Scientist: The target is ER membrane protein complex subunit 2 from Schizophora, possibly a single domain of it. The binder is an antibody Fv, numbered sequentially along each chain.

Target: MCALYFRKWREDNERRSNDVINLWEAVFEDKVIKTGNEKNLILEQVIVAALDTARLDIAEKCIKQLSSEFPGSLRVMKFKAMQLETMERYNDAVEVLDAIIAKNENNAAPRRRKVVILLARGRRIEAIKELNEYLKKFMSDQKAWIEL

Starting design: VH: DVQLQESGPSLVKPSQTLSLTCSVTGDSVTSQSWSWIRKFPGNRLEYMGYVLSSGSTYYNPSLKSRISITRDTSKNQYYLDLNSVTTEDTATYYCANIFNGYWGQGTLVTVSA VL: DIVLTQSPATLSVTPGNSVSLSCRASQSFSGFLHWYQQKSHESPRLLIKYVDTLVSGIPSRFSGSGSGTDFTLSINSVETEDFGMYFCQQRFQEPLTFGGGTKLEIK

Folding the sequences together gives this model.
Amino acid sequence: MCALYFRKWREDNERRSNDVINLWEAVFEDKVIKTGNEKNLILEQVIVAALDTARLDIAEKCIKQLSSEFPGSLRVMKFKAMQLETMERYNDAVEVLDAIIAKNENNAAPRRRKVVILLARGRRIEAIKELNEYLKKFMSDQKAWIEL
Amino acid sequence: DVQLQESGPSLVKPSQTLSLTCSVTGDSVTSQSWSWIRKFPGNRLEYMGYVLSSGSTYYNPSLKSRISITRDTSKNQYYLDLNSVTTEDTATYYCANIFNGYWGQGTLVTVSA
Amino acid sequence: DIVLTQSPATLSVTPGNSVSLSCRASQSFSGFLHWYQQKSHESPRLLIKYVDTLVSGIPSRFSGSGSGTDFTLSINSVETEDFGMYFCQQRFQEPLTFGGGTKLEIK
Repeated sequence: MCALYFRKWREDNERRSNDVINLWEAVFEDKVIKTGNEKNLILEQVIVAALDTARLDIAEKCIKQLSSEFPGSLRVMKFKAMQLETMERYNDAVEVLDAIIAKNENNAAPRRRKVVILLARGRRIEAIKELNEYLKKFMSDQKAWIEL
Repeated sequence: DVQLQESGPSLVKPSQTLSLTCSVTGDSVTSQSWSWIRKFPGNRLEYMGYVLSSGSTYYNPSLKSRISITRDTSKNQYYLDLNSVTTEDTATYYCANIFNGYWGQGTLVTVSA
Repeated sequence: DIVLTQSPATLSVTPGNSVSLSCRASQSFSGFLHWYQQKSHESPRLLIKYVDTLVSGIPSRFSGSGSGTDFTLSINSVETEDFGMYFCQQRFQEPLTFGGGTKLEIK
């Protein structure tokens, strides 16, 4: 029953971070292992919602559970970097993002996140340098051009 | 280019407060998170806590309310205060930024009557 | 807390031989396992980050591997400057924790 709400929100591209967290806490946290094929999708959805709502306690539990399933996952490393950013540990988040980039140079998401962090810290020259490196690899991304 | 240097007393009596200073050069104390780590006799390392760019802190629950980490932006320093020390707090204390690999040289603090 | 158990506690080796140092975690975690070297009277020095990424300036004879709960630091052809303490560290979960260390000494 409750898994259908998570699926519907995912399929409709509706974040609904507060609703996701409320449903997770109320009835679903203890039952996520029973969802089979969707367990990891729901965990990732909850991680994003928890970070959006500054619920670091929920995010940490879900990241820990996801990492036990996927040791060495670059995707789990990405969620950890997002957690560090939410904790205002910006240099630490950038260091993790750089490690992700070093392991897979073709992944666009960590490069975009790095630019966002640099801009938020007022490091405009460094952000432009990083965005130019991003554009060398991903020239078709109009969103990045707008930020430049 | 970032350098960290611990300073403070090498001997503290039980029940007193252990107070240490970390002097930061090559970066602003407000631009990163800065940590305290200690190494006990017998080579056990313990992560004590950190202070963020914002001034917010994290403390290892094992230290509970005994620990305080603060900073002084005008001196580019951050500090460790550890209250109500016992002989079990004898250790080498390091200031550090672990994720970026910056460590001070360490200072031995002995807690003894 | 995530407990890291290192073995052996002491490892004696003749220079030129290869060794492996073990770090076992009390729970599985993804990719946030790091290795430090600490020589007498020095601060810890980061060798390997994220299980298997060699830190810039560290000799290529050092390597890391592992997943889940079992991690290994390997030193191919040990040199005399490699003797000292080795610690694993997890950065996955607060509080950050270290292993108890392995002392690498001359045989």

What is the site like?

Colleague: It is mostly helical, with hydrophobic residues such as Met77 and Val96 among many charged ones, including Lys64, Arg89, Asp92, Glu95 and Lys103. The structures are all models, so every effect on binding is a prediction rather than a measurement.

Scientist: The first round changes heavy-chain phenylalanine 99 to tryptophan, in CDR-H3. What happens?

Colleague: It is predicted to be neutral. Either ring rests against target Asp92, although heavy-chain Gln32 stops nestling against target Asn91 and heavy-chain Ser33 loses its hydrogen bond to Asp92. The starting design stays.

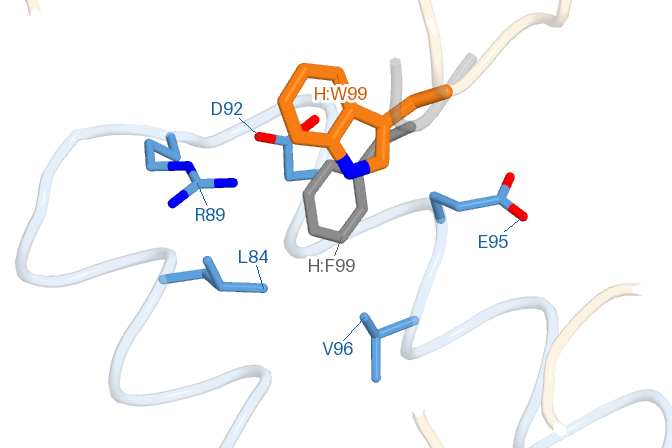
Heavy-chain phenylalanine 99 to tryptophan near target Asp92, with the old side chain gray, the new one orange and target residues blue. These views use one predicted model apiece and draw its polar contacts as dashes; only those that persist from model to model count as bonds in the text.

Scientist: What about heavy-chain tyrosine 50 to phenylalanine with light-chain glutamate 94 to proline?

Colleague: Predicted affinity is much lower, and the antibody cannot be placed reliably. Both original residues meet target Arg89, Tyr50 through packing and Glu94 through a salt bridge. Proline cannot supply that charge, a plausible cause, though the mutations are not separated.

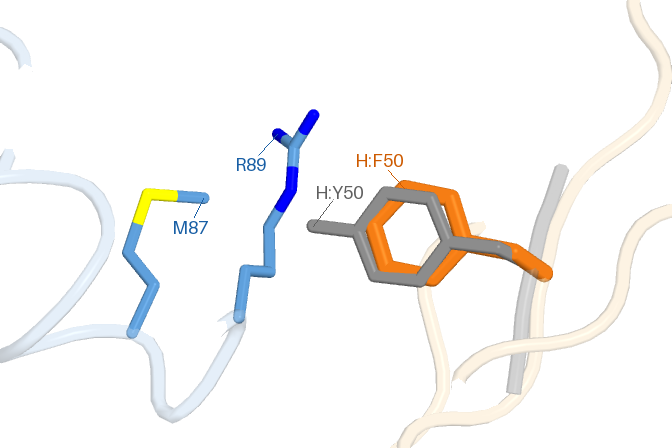
Heavy-chain tyrosine 50 to phenylalanine, with target Met87 and Arg89.

Scientist: And light-chain aspartate 52 to phenylalanine with light-chain arginine 91 to histidine?

Colleague: The pair is predicted to be very harmful, leaving the binding position uncertain. Asp52 in CDR-L2 forms a salt bridge with target Lys103, which phenylalanine cannot do, while Arg91 only grazes target Lys80. Either change could contribute.

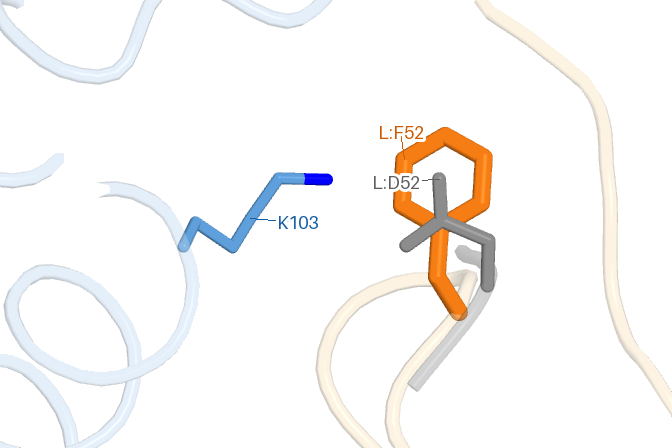
Light-chain aspartate 52 to phenylalanine, with target Lys103.

Scientist: Next come light-chain serine 28 to asparagine and light-chain arginine 91 to glutamine.

Colleague: The modelled interaction gets weaker. Ser28 in CDR-L1 sits against target Ser68, where asparagine might fit less well, but there is no dependable structure to show which mutation matters.

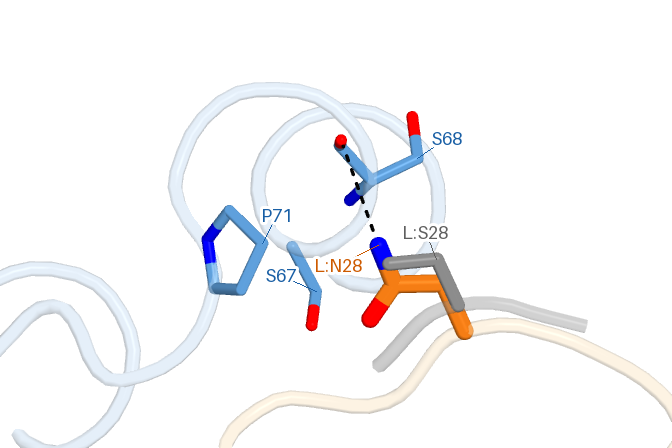
Light-chain serine 28 to asparagine, with target Ser67, Ser68 and Pro71.

Scientist: How do heavy-chain phenylalanine 99 to leucine and heavy-chain asparagine 100 to threonine fare?

Colleague: They are predicted to be harmless, with no gain to carry forward. Leu99 lies against target Asn91 and Asp92, so an aromatic ring seems dispensable, while Thr100 gives up asparagine's faint contacts. Heavy-chain Gln32 and Ser33 lose the same interactions as in the first round.

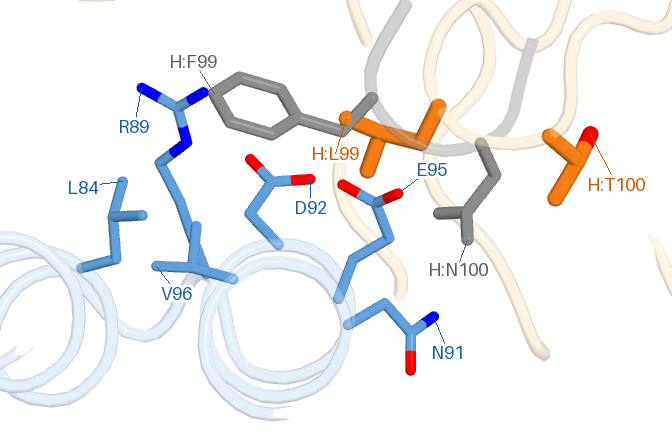
Heavy-chain phenylalanine 99 to leucine and asparagine 100 to threonine, with target Asn91, Asp92 and Glu95.

Scientist: What of heavy-chain phenylalanine 99 to arginine plus light-chain serine 28 to leucine?

Colleague: That design is predicted to bind far worse, with no settled arrangement. A charge replaces the ring beside target Asp92, and a bulkier group replaces the serine beside target Ser68. A nearby acid evidently doesn't guarantee that arginine helps, though the leucine could be responsible.

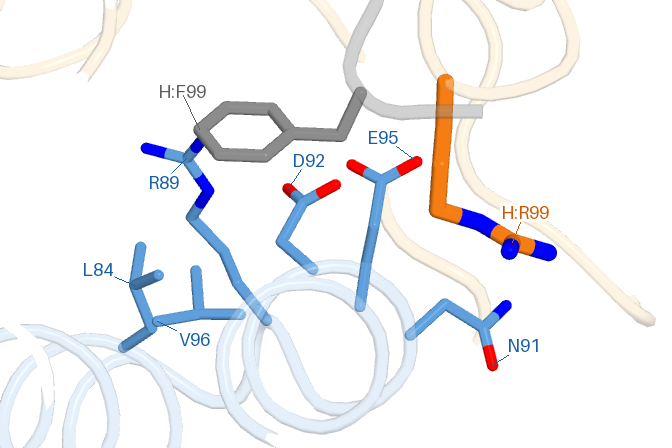
Heavy-chain phenylalanine 99 to arginine, with target Leu84, Asp92 and Val96.

Scientist: And heavy-chain asparagine 100 to aspartate alone?

Colleague: It is predicted to be strongly deleterious, and the docking becomes unreliable. Asn100 brushes target Asn91, Asp92 and Glu95. Aspartate has nearly the same shape, so repulsion from those acids is the likely reason, consistent with uncharged threonine being tolerated.

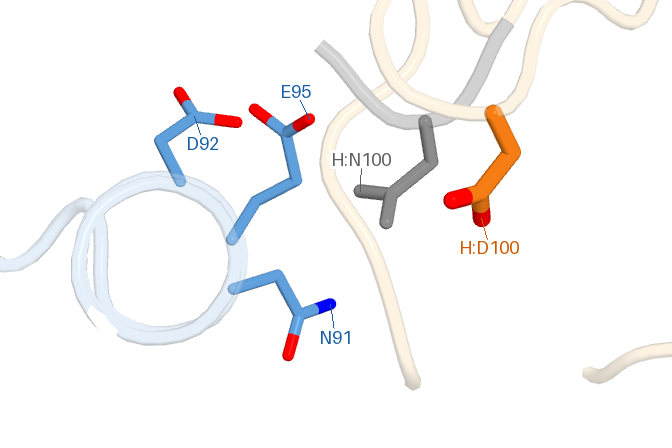
Heavy-chain asparagine 100 to aspartate, with target Asn91, Asp92 and Glu95.

Scientist: Now light-chain glycine 31 to glutamine with light-chain arginine 91 to glutamine?

Colleague: Predicted affinity is about the same, so neither is kept. Where glycine hardly reaches target Gly72, Gln31 lies against Gly72 and Met77 and hydrogen-bonds to Lys103 and the Gly72 backbone. Gln91 has no lasting contact. Either it costs little or Gln31 compensates.

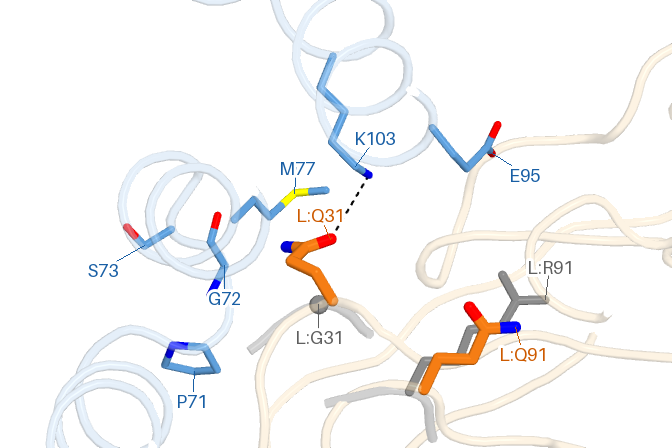
Light-chain glycine 31 and arginine 91, each to glutamine, with target Gly72, Met77 and Lys103.

Scientist: What follows from light-chain glutamine 27 to tyrosine and light-chain phenylalanine 32 to tyrosine?

Colleague: They are predicted to be harmful, and the placement is doubtful. Gln27 merely skims target Lys64, whereas Phe32 nests among target Met77, Lys80 and Val96. A hydroxyl may be unwelcome in that largely greasy spot, but Tyr27 could also contribute.

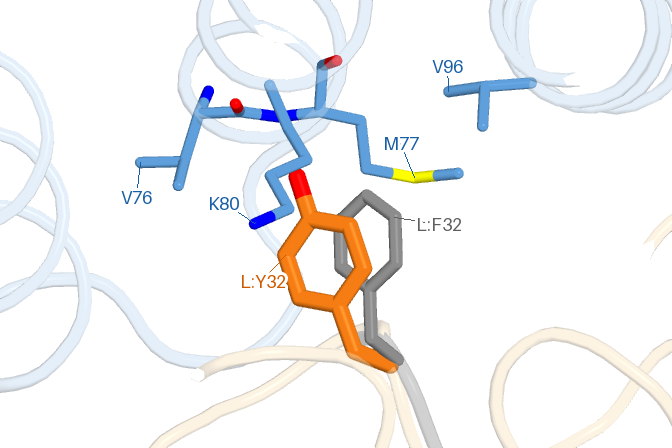
Light-chain phenylalanine 32 to tyrosine, laid onto the earlier pose, with target Met77, Lys80 and Val96.

Scientist: How about light-chain tyrosine 50 to valine?

Colleague: It is predicted to bind worse, without a trustworthy pose. This CDR-L2 tyrosine spans target Met77, Glu95, Val96 and Ala99 and hydrogen-bonds to Glu95. Valine lacks the hydroxyl and is probably too short to cover that surface.

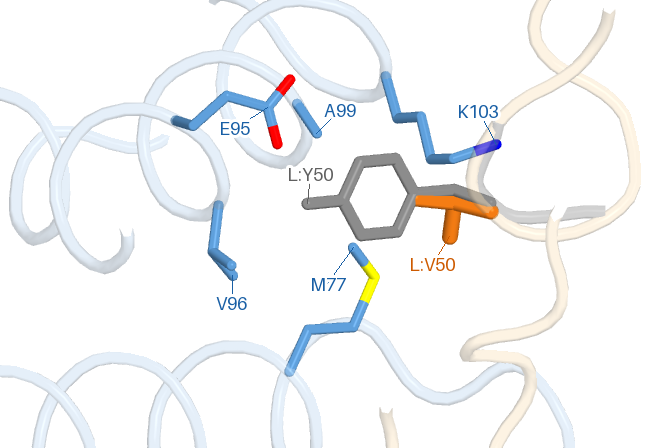
Light-chain tyrosine 50 to valine, laid onto the earlier pose, with target Met77, Glu95, Val96 and Ala99.

Scientist: And light-chain arginine 91 to histidine by itself?

Colleague: Predicted affinity is lower, and the binding position is again unclear. Arginine's marginal contact with target Lys80 doesn't explain this. The drop is larger when light-chain Phe52 accompanies the histidine, suggesting that losing Asp52 has its own cost.

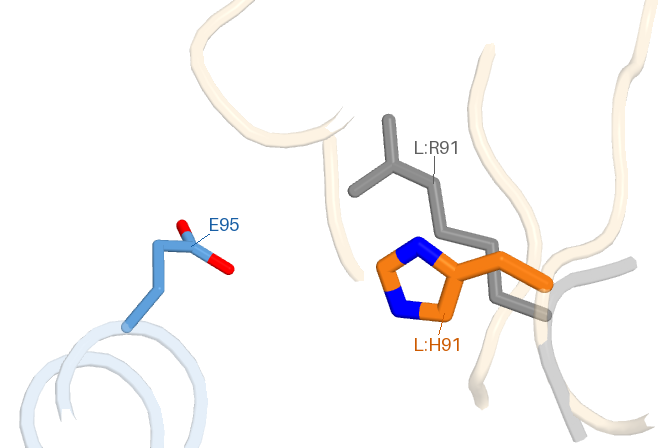
Light-chain arginine 91 to histidine, with target Glu95.

Scientist: What about heavy-chain serine 33 to arginine with light-chain serine 28 to glycine?

Colleague: The modelled interaction gets much weaker, with no convincing complex. Ser33 in CDR-H1 hydrogen-bonds to target Asp92, and arginine might overreach or be repelled by target Arg89. Glycine also removes the side chain beside target Ser68, so the cause is unresolved.

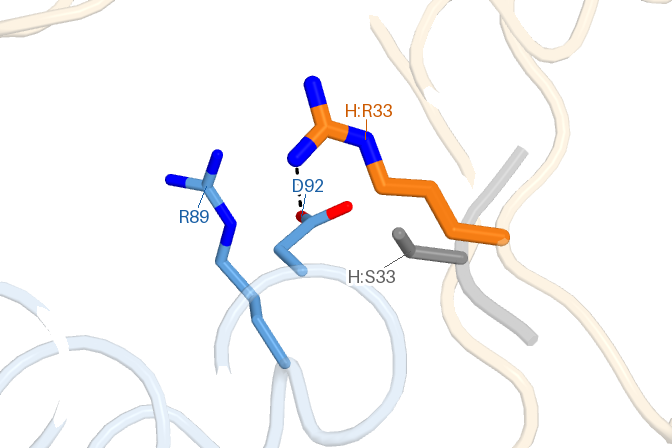
Heavy-chain serine 33 to arginine, with target Arg89 and Asp92.

Scientist: Then heavy-chain serine 56 to arginine with light-chain glutamine 93 to glutamate?

Colleague: These are predicted to be beneficial, giving a new best design so far. Ser56 in CDR-H2 has no persistent contact, but arginine reaches target Glu88 and forms a salt bridge. In CDR-L3, Glu93 turns a glancing contact with target Lys64 into a salt bridge, despite nearby target Glu60. Either charge pair could account for the gain.

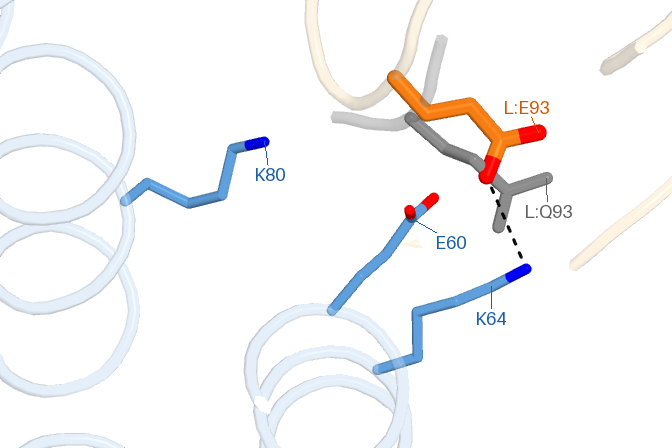
Light-chain glutamine 93 to glutamate, with target Glu60, Lys64 and Lys80.

Scientist: On that design, what does heavy-chain serine 31 to aspartate do?

Colleague: Predicted affinity is higher, so it is kept. The serine hydrogen-bonds to target Asn91 through its backbone. Aspartate settles against target Tyr90 and Asn91 and forms salt bridges with Arg121 and Arg123. That apparently outweighs the hydrogen bonds lost from heavy-chain Gln32 to Asn91 and heavy-chain Ser54 to target Glu88.

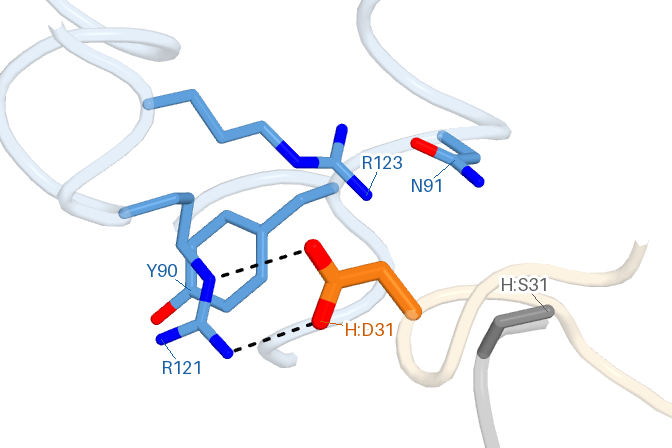
Heavy-chain serine 31 to aspartate, the old binder laid onto the new pose, with target Tyr90, Asn91, Arg121 and Arg123.

Scientist: And heavy-chain leucine 52 to arginine with heavy-chain phenylalanine 99 to tyrosine?

Colleague: They are predicted to be far worse for binding than the best design so far. Arg52 gains a hydrogen bond to the target's Met87 backbone but puts positive charge against Arg89. Phe99 by now touches target Leu84, Asp92 and Val96, whereas tyrosine meets Asp92 and Glu95. Repulsion, lost hydrophobic contact or both may be responsible.

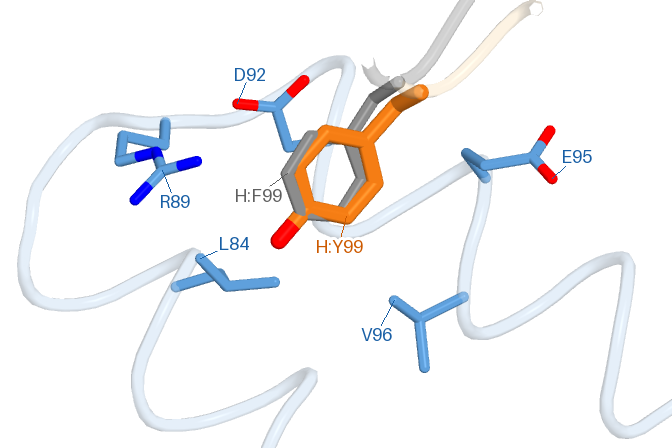
Heavy-chain phenylalanine 99 to tyrosine, with target Leu84, Asp92, Glu95 and Val96.

Scientist: What about heavy-chain serine 33 to histidine?

Colleague: It is predicted to be neutral and isn't kept. Histidine preserves the hydrogen bond to target Asp92, so there appears to be room for a larger polar group.

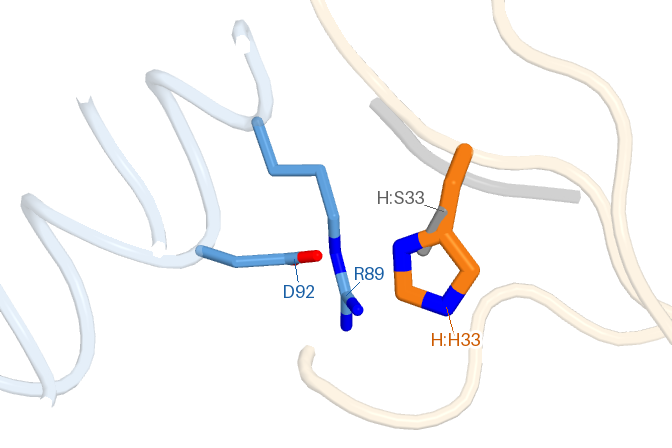
Heavy-chain serine 33 to histidine, with target Arg89 and Asp92.

Scientist: And light-chain phenylalanine 29 to histidine with light-chain glycine 31 to leucine?

Colleague: The modelled interaction gets stronger, and both are kept. His29 drops phenylalanine's slight contacts with target Ser67 and Pro71. Leu31 reaches beyond glycine to lie against target Gly72, Met77 and Lys103, while light-chain Ser30 loses its hold on Gly72, Ser73 and Val76. Leucine's hydrophobic packing is a plausible explanation, though it isn't isolated.

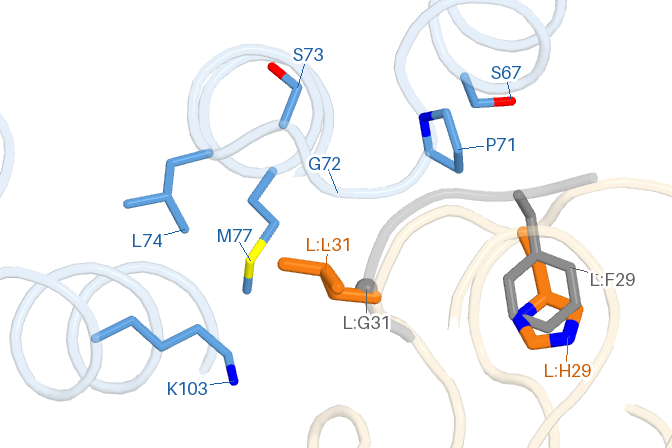
Light-chain glycine 31 to leucine and phenylalanine 29 to histidine, with target Ser67, Pro71, Gly72, Met77 and Lys103.

Scientist: Which design is best overall?

Colleague: That last one, predicted to bind far better than the start, with a confidently modelled interface. It carries heavy-chain Asp31 and Arg56 and light-chain His29, Leu31 and Glu93, although the Arg56 salt bridge is no longer evident.

Final design: VH: DVQLQESGPSLVKPSQTLSLTCSVTGDSVTDQSWSWIRKFPGNRLEYMGYVLSSGRTYYNPSLKSRISITRDTSKNQYYLDLNSVTTEDTATYYCANIFNGYWGQGTLVTVSA VL: DIVLTQSPATLSVTPGNSVSLSCRASQSHSLFLHWYQQKSHESPRLLIKYVDTLVSGIPSRFSGSGSGTDFTLSINSVETEDFGMYFCQQRFEEPLTFGGGTKLEIK

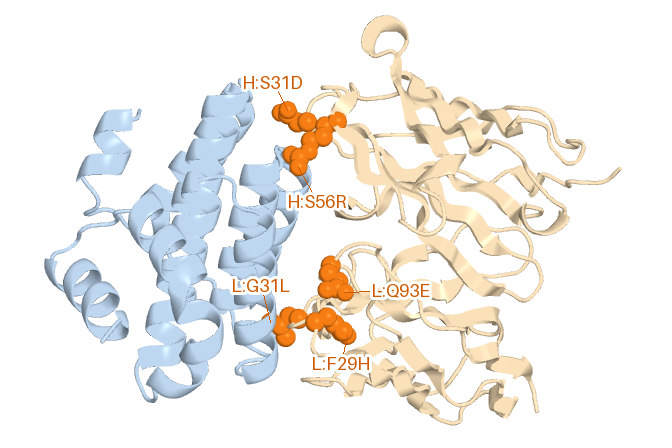
The final complex, target pale blue and binder pale orange, with side chains that differ from the start as orange spheres.

Scientist: So what does this target want from a binder?

Colleague: The predictions favor hydrophobic cover around target Met77, here from light-chain Leu31, Phe32 and Tyr50, with light-chain Phe92 against the helix bearing target Ile63 and Ser67. Around that they favor matched charges: heavy-chain Asp31 to target Arg121, and light-chain Asp52, Glu93, Glu94 and Lys49 to target Lys103, Lys64, Arg89 and Glu95 respectively. Beside target Asp92, a hydrogen-bonding residue suits heavy-chain position 33 and a nonpolar one suits position 99.

They disfavor an acid at heavy-chain 100, valine at light-chain 50 and histidine at light-chain 91. On less certain evidence from paired mutations, they also argue against removing the existing salt bridges, replacing light-chain Ser28, or adding hydroxyls to light-chain Phe32 and heavy-chain Phe99.